The target was 5-hydroxyisourate hydrolase from Halalkalibacterium halodurans.

Target sequence: MSGKVTTHVLDTSCGKPAAGVVVELWRIVEGGESELLTKAVTNQDGRLDKPLLTENKMARGVYELRFQVGDYFLRNGFVNQAYPFLHVIPVRFGLEDVNEHYHVPLLVAPGGYSTYRGS

Starting nanobody, numbered sequentially along the chain: QLQLVESGGGLVQAGGSLRLSCTASGSTVLFGWFRQGPGKEREFVAYIISIDGNIYYADSVKGRFTISRDNAKNTLYLQMNSLKSEDTAVYYCAALTDYSGDPRFVWGKGTRVTVSS

This is the structural model for those sequences.
């Protein structure tokens, strides 16, 4: 198994990497229950120092990334509300081929986001 | 490496219009305009996300500015109407590259827009 799950978070409101974003990877099981697999924080480049999932941990199934962007915006002073519009961004995806790289960048501003599978 | 070449800045009276253009030398994930006014932080103005075609505008420019793209020329335009003095800034063309599926910001040199009252 040679696959991995990675991300890259970019703050499009100011055109910079988003450092200090908490990112979680969850496994989704039947009935909508979820299991936390990995928790990490983006570095100064907006990346993680290690993949969220790699090699022998790769397994077929449904997963969900959870990006804690509300705390990021509050901590950096970009918003001052108790309940920022975007708080936690969930990205649910399927992992079919355990030998593929699943790179899921997040482009985020206080009022909106875009995500996709990186090529 | 991706290169961005802007043009179209200048001096204009309030209420006037300008059109900025930016030509990219390669493909982009995000293609757009940012600006930095005197003594202010850089902020986004408008950008297009390539994968879904979605367009985003800063609240301060909605209804006055229009972003568009000519894919054949790989050129991005910003039509700026009803200009106000607070629009005075250096406007930067910006893009996110699709380097190995991993986006990175690339910046043009900037073009100055001055709105006189």
């Amino acid at each position: 198994m040679s696959g991995k799950v990675t991300t890259h978070v970019l703050d499009t409101s100011c055109g910079k990497p988003a450092a200090g974003v908490v990112v979680e990877l969850w496994r989704i099981v039947e009935g909508g229950e979820s299991e936390l697999l990995t928790k990490a924080v983006t570095n100064q480049d907006g990346r993680l120092d290690k993949p969220l999932l790699t090699e022998n941990k790769m397994a077929r199934g449904v997963y969900e990334l959870r990006f804690q962007v509300g705390d990021y915006f509050l901590r950096n002073g970009f918003v001052n509300q108790a309940y920022p519009f975007l708080h936690v961004i969930p990205v649910r995806f399927g992992l079919e081929d355990v030998n593929e790289h699943y790179h899921v960048p997040l482009l985020v501003a206080p009022g909106g986001y875009s995500t996709y599978r990186g090529s | 490496q991706l290169q961005l070449v802007e043009s179209g800045g200048g001096l204009v009276q309030a209420g006037g219009s300008l059109r900025l253009s930016c030509t990219a030398s390669g493909s982009t994930v995000l293609f757009g305009w940012f600006r930095q006014g005197p003594g202010k932080e850089r902020e986004f103005v408008a950008y297009i996300i390539s994968i879904d075609g979605n367009i985003y505008y800063a609240d301060s420019v909605k209804g006055r500015f229009t972003i568009s793209r000519d894919n054949a020329k790989n050129t991005l335009y910003l039509q700026m109407n009803s200009l106000k003095s607070e629009d005075t800034a250096v406007y930067y063309c910006a893009a996110l590259t699709d380097y190995s599926g991993d986006p990175r910001f690339v910046w043009g040199k900037g073009t100055r827009v001055t709105v006189s009252s």

Every structure and outcome here reflects a computed view of the interface, and none was measured in a laboratory.

Round 1 tried Y56T/R104W, and predicted binding was weaker than for the starting design, the first incumbent. Binder Tyr56 had grazed target Tyr113 and Ser114, whereas the shorter threonine made no lasting contact. Neither arginine nor tryptophan at binder position 104 engaged the target steadily. Binder Ile51 also lost its packing against target Tyr116, so the cost may have been indirect.

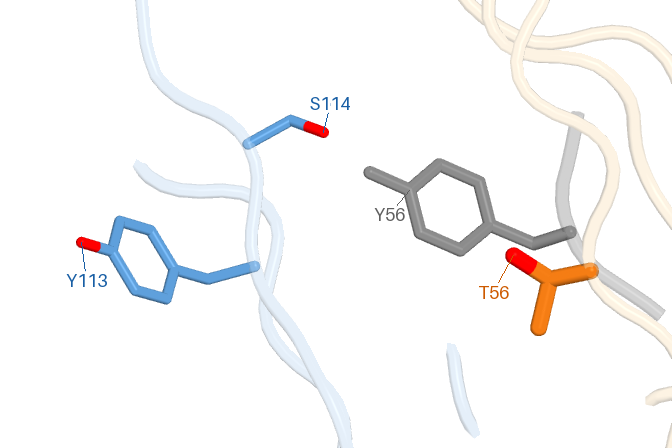
Y56T with target Tyr113 and Ser114, showing the old side chain in gray, the new one in orange and target residues in blue. In every panel, a dashed line is a polar contact in that particular model; the text follows the consensus of the predictions, so the two can differ.

In round 2, G101N/R104K left predicted binding slightly weaker. Binder Gly101 had only brushed the target; Asn101 made a backbone hydrogen bond to target Arg47, while Lys104 found no steady partner. Binder Tyr99 gained contacts, but its neighbors Asp102 and Pro103 lost their hydrogen bonds to target His8, and Pro103 came off target Leu10.

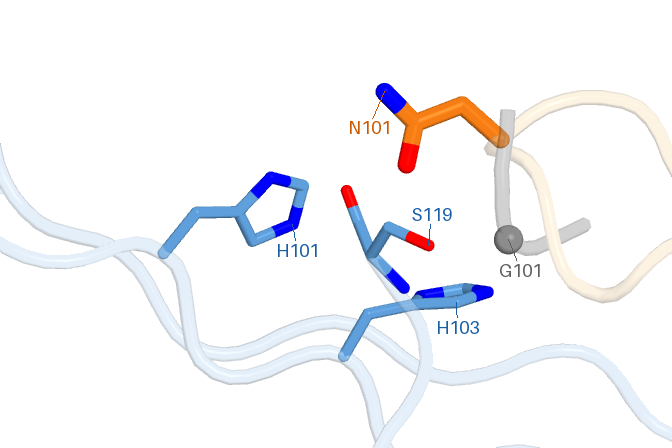
G101N with target His101, His103 and Ser119, the old binder laid onto the new pose.

Round 3 took G101N alone, with slightly weaker predicted binding. The asparagine packed against target His103 and Ser119 and hydrogen-bonded to the latter's backbone. Once again, binder Asp102 and Pro103 gave up their bonds to target His8. Glycine permits unusual backbone shapes, so replacing it may have bought new contacts at the price of shifting this loop.

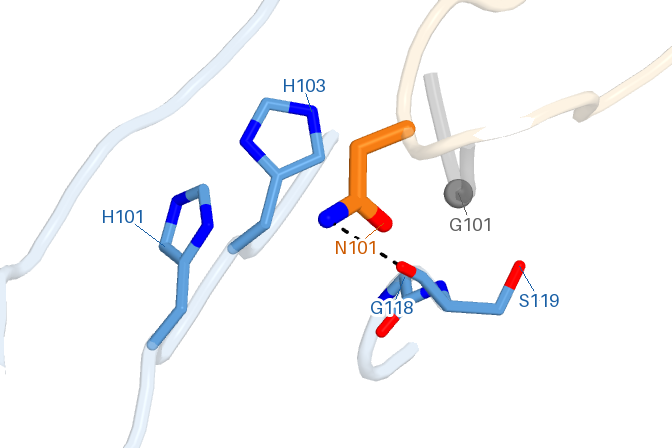
G101N with target His101, His103, Gly118 and Ser119.

With V29D/R104G in round 4, predicted binding became far weaker. Binder Val29 had rested against target Tyr116, but the variant could not be placed reliably on the target, leaving no new contacts to interpret. A charged aspartate is a poor substitute for valine beside an aromatic ring, and glycine might have loosened the loop around binder position 104. Either could have contributed.

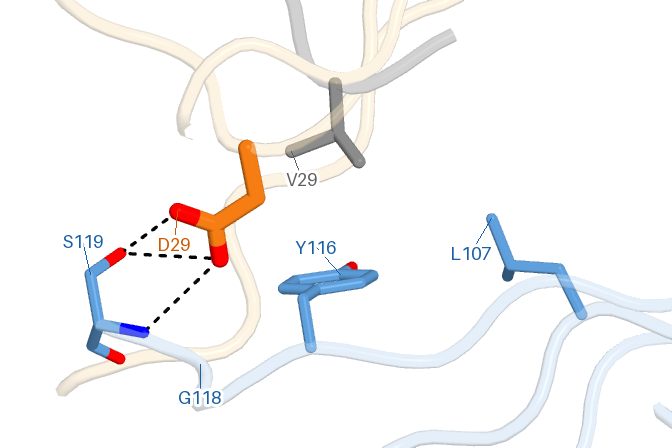
V29D with target Leu107, Tyr116, Gly118 and Ser119.

Round 5 introduced V29W/I49F and weakened predicted binding. Both aromatic replacements kept the old partners: binder Trp29 lay against target Tyr116, and binder Phe49 against target Ser114. Elsewhere, the losses included binder Ile51's contact with Tyr116 and binder Leu96's with target Leu10. The added bulk plausibly displaced neighbors that already fitted.

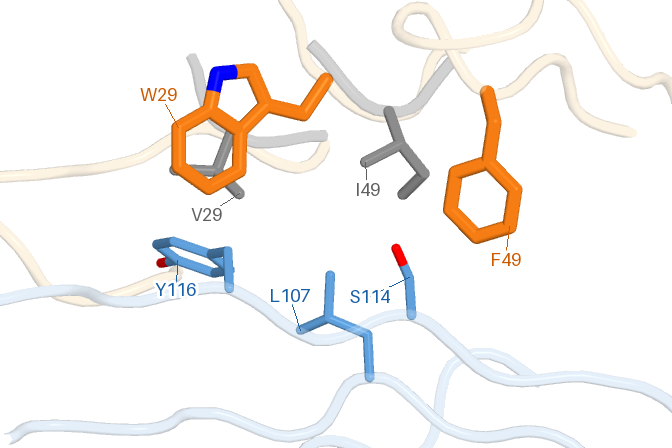
V29W/I49F with target Leu107, Ser114 and Tyr116.

The swaps in round 6 were D98E/F105M, and predicted binding was much weaker. Binder Glu98 reached further than aspartate had, meeting target Tyr116, Gly118 and the Ser119 backbone. However, binder Phe105 had spanned target Leu10, Thr12, Gly15 and Lys16, and methionine retained only Gly15. The backbone hydrogen bond between binder Phe44 and target Ser13 also disappeared. A flexible chain probably could not replace the broad face of the ring.

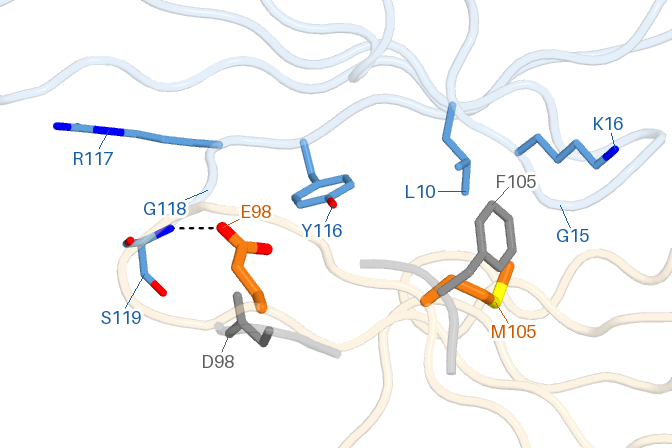
D98E/F105M with target Leu10, Gly15, Lys16 and Tyr116 through Ser119.

Round 7 tested D98Q, which left predicted binding essentially unchanged. Where binder Asp98 had hardly reached target Ser119, glutamine hydrogen-bonded to it and lay against target Tyr116. A salt bridge also appeared between binder Glu41 and target Lys16. Such polar contacts may only have repaid the cost of shedding water, and the incumbent stayed.

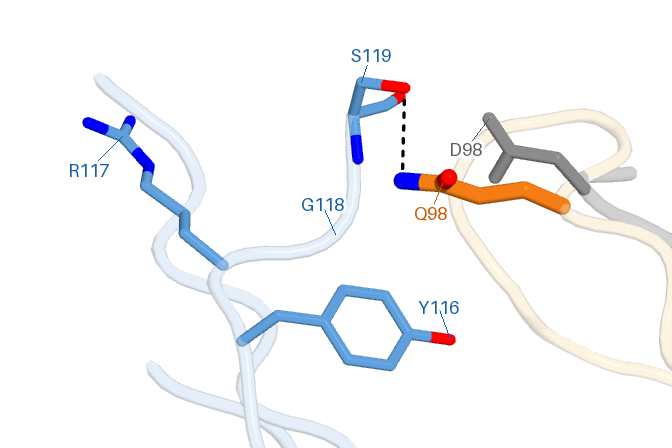
D98Q with target Tyr116, Arg117, Gly118 and Ser119.

L96T/F105H, in round 8, gave far weaker predicted binding. No dependable arrangement of the complex emerged. In the incumbent, binder Leu96 had covered target Leu10 and Leu107, and binder Phe105 had shared Leu10. Both swaps offered smaller, more polar groups to these oily strand residues, a likely reason for the decline, although their effects could not be separated.

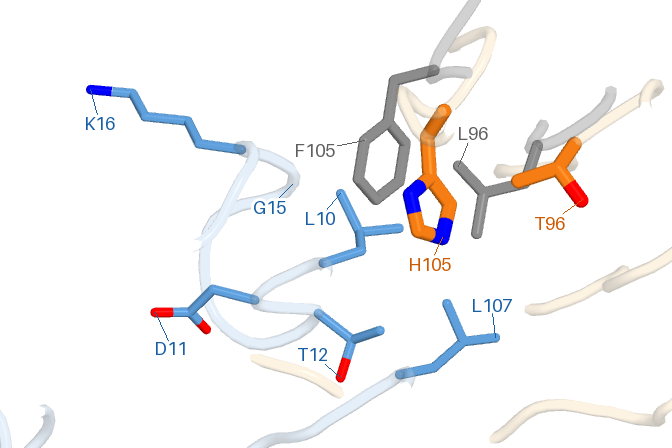
L96T/F105H with target Leu10, Asp11, Thr12, Gly15, Lys16 and Leu107.

In round 9, G101D weakened predicted binding slightly. Unlike the glycine, binder Asp101 formed a backbone hydrogen bond to target Arg47, and binder Ser100 picked up bonds too. As with asparagine, though, binder Asp102 and Pro103 lost their bonds to target His8. Similar results from neutral and acidic replacements pointed toward loop geometry more than charge.

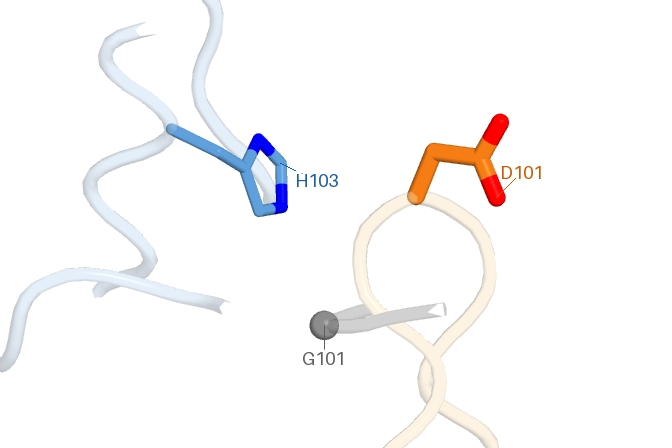
G101D with target His103, the old binder laid onto the new pose.

Round 10 combined L30Q/P103T, for which predicted binding was far weaker. The variant had no trustworthy placement on the target. Previously, binder Leu30 had touched target Thr12, while binder Pro103 had sat against target Leu10 and Pro105 and bonded through its backbone to target His8. Polar replacements probably suited these packing roles poorly, and the loss of proline's rigidity was not tested separately here.

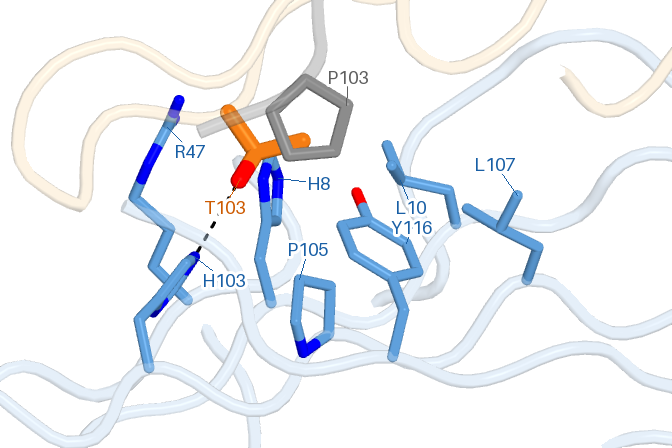
P103T with target His8, Leu10, Arg47, His103, Pro105, Leu107 and Tyr116.

After S100D/G101N in round 11, predicted binding was about level with the incumbent, which was retained. Binder Asp100, like the serine before it, merely skimmed target Ser119. Binder Asn101 packed against target Gly118 and Ser119 and made a backbone hydrogen bond to Ser119. Binder Pro103 lost its bond to target His8, but this time Asp102 kept its own. Compared with round 3, S100D seemed to offset the small cost of G101N.

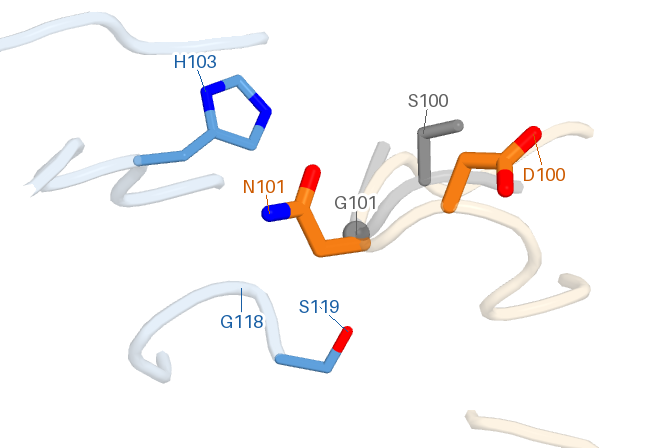
S100D/G101N with target His103, Gly118 and Ser119.

Round 12 brought D52G/F105M and much weaker predicted binding. Binder position 52 had no stable contact before or after. Binder Met105 reached target Leu10 and Gly15 but missed Thr12 and Lys16, which phenylalanine had covered. Binder Phe44 again lost its backbone bond to target Ser13. These shared losses cast suspicion on F105M, though it was never tried alone.

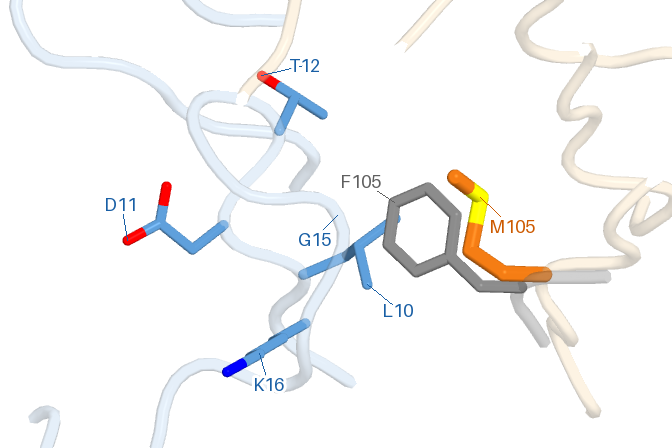
F105M with target Leu10, Asp11, Thr12, Gly15 and Lys16.

For I51F/D102Y, in round 13, predicted binding hardly moved, and neither swap was kept. Binder Phe51 lay against target Tyr116 as isoleucine had. Binder Asp102 had hydrogen-bonded to target His8 and His103 and formed a salt bridge with target Arg47; tyrosine simply packed against that arginine. The polar network thus appeared replaceable, unless a gain from Phe51 concealed its loss.

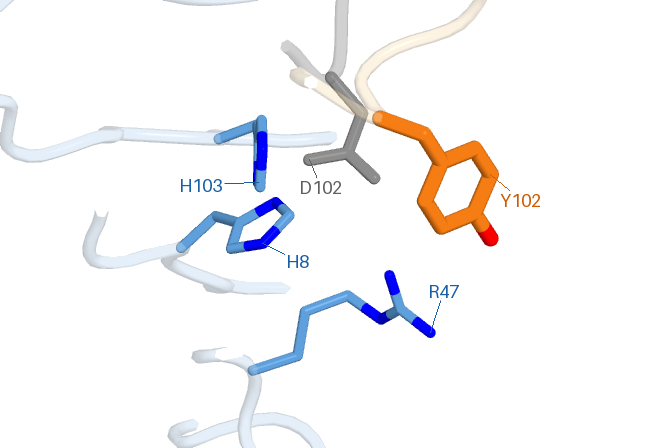
D102Y with target His8, Arg47 and His103.

Round 14 made the single swap L96I, and predicted binding was stronger. Binder Ile96 kept leucine's partners, target Leu10 and Leu107. Around it, binder Pro103 gained packing with target Leu107, binder Phe34 met target Thr12, and binder Glu41 formed a salt bridge with target Lys16. Isoleucine branches closer to the backbone, which may have improved the fit while preserving hydrophobic character. This design became the incumbent.

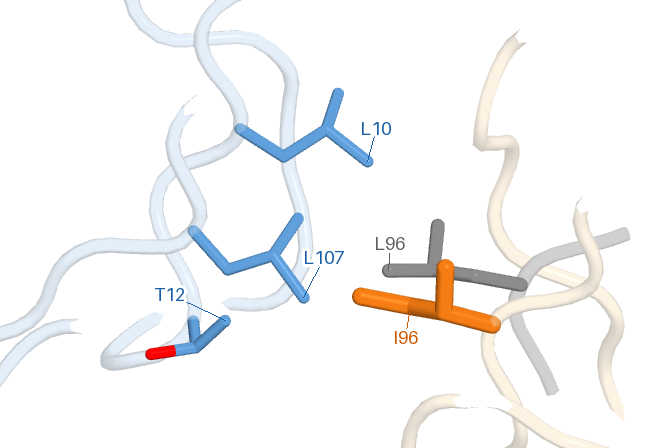
L96I with target Leu10, Thr12 and Leu107.

Adding L30H/I49H in round 15 made predicted binding far weaker than that of the new incumbent. Binder position 30 traded packing on target Thr12 for contact with target Leu107 and a hydrogen bond to target Ser114. Binder position 49 shifted its faint contact from Ser114 to Thr12. Meanwhile, binder Phe34, Glu41 and Phe44 lost interactions with target Thr12, Lys16 and Ser13, respectively. The polar rings apparently unsettled the binder's hold around that target loop.

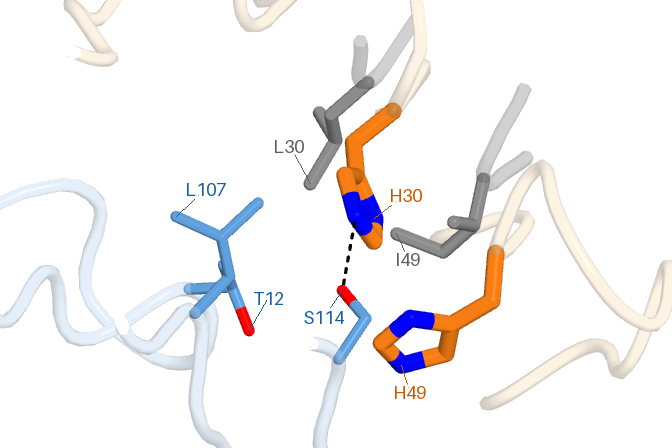
L30H/I49H with target Thr12, Leu107 and Ser114.

Round 16 paired I51F/G101N, and predicted binding came out slightly stronger. Binder Phe51 packed against target Tyr116, which Ile51 had only grazed in the incumbent. Binder Asn101 replaced glycine's faint contacts with packing and hydrogen bonds to target His101, His103 and Ser119, although binder Asp102 lost its bonds to target His8 and His103. Since G101N alone had been slightly unfavorable, its value probably depended on Phe51, Ile96 or both. The two swaps joined L96I in the incumbent.

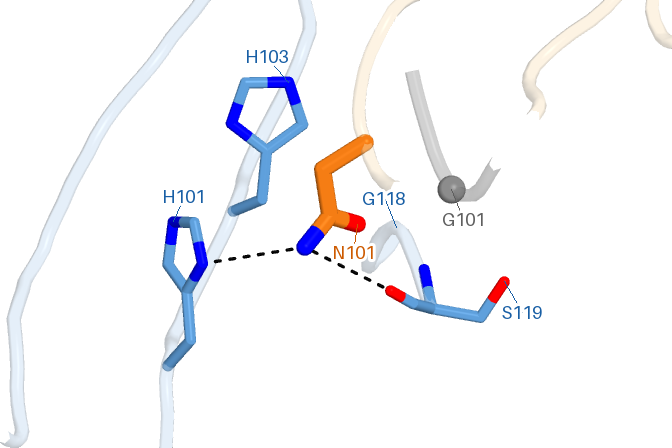
G101N with target His101, His103, Gly118 and Ser119.

In round 17, S100D/P103L strengthened predicted binding. Binder Leu103 kept proline's packing against target His8, Leu10 and Pro105 and added a backbone hydrogen bond to His8, which the incumbent lacked. Binder Asp100 just reached target Ser119, where serine had made no steady contact. Binder Asn101 gained a backbone bond to target Arg47, and binder Arg104 no longer sat near that like charge. Leucine may have let the loop settle while keeping the contact nonpolar, but Asp100 could also have helped. Both swaps were kept.

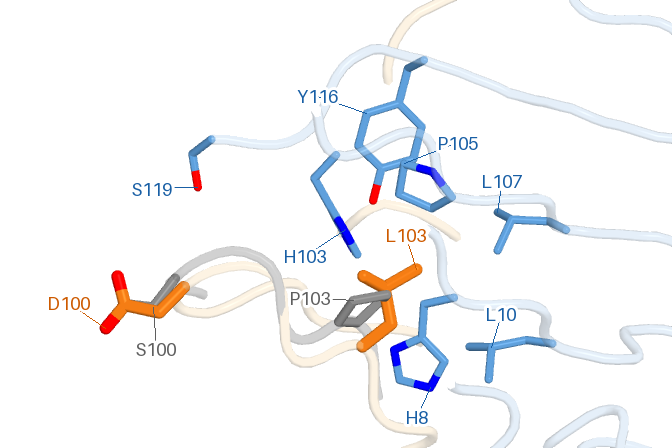
S100D/P103L with target His8, Leu10, His103, Pro105, Leu107, Tyr116 and Ser119.

The best design overall carried I51F/L96I/S100D/G101N/P103L. Its predicted binding was far stronger than that of the starting nanobody, and its interface was modelled with confidence.

Final sequence: QLQLVESGGGLVQAGGSLRLSCTASGSTVLFGWFRQGPGKEREFVAYIISFDGNIYYADSVKGRFTISRDNAKNTLYLQMNSLKSEDTAVYYCAAITDYDNDLRFVWGKGTRVTVSS

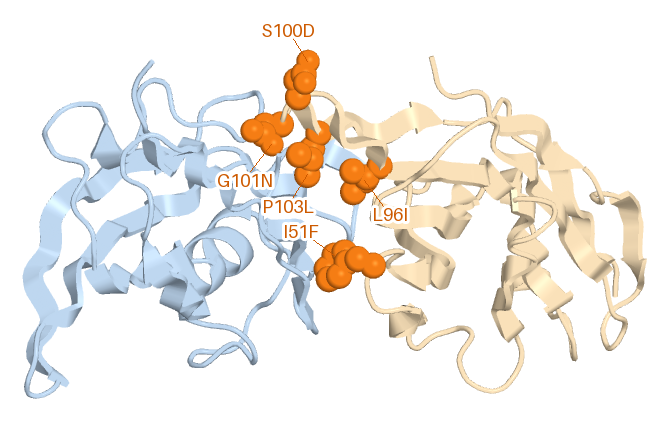
The whole final complex, with the target in pale blue, the binder in pale orange and side chains that differ from the start as orange spheres.

The predictions favored a binder that covered target Leu10, Pro105 and Leu107 with well-fitting nonpolar side chains: isoleucine at binder position 96, leucine at 103 and phenylalanine at 105. Of the retained swaps, only L96I showed a benefit on its own. The target stretch from Thr12 to Lys16 was held by binder Leu30, Phe34, Phe105 and Trp107, with hydrogen bonds from binder Tyr47 and the Phe44 backbone. Along target Ser114 to Tyr116, the favored design placed binder Val29, Ile49 and Phe51, plus a hydrogen bond from Asp98.

Polar residues suited the region around target Arg47, His103 and Ser119, where binder Asn101 supplied hydrogen bonds and Asp102 a salt bridge, although their worth appeared to depend on the surrounding swaps. The predictions disfavored combinations that put polar groups at binder positions 29, 30, 49, 96 or 103, enlarged 29 and 49 together, or replaced Phe105. Extra hydrogen bonds alone were a poor guide, and predicted binding improved when the hydrophobic contacts were preserved and their shapes refined.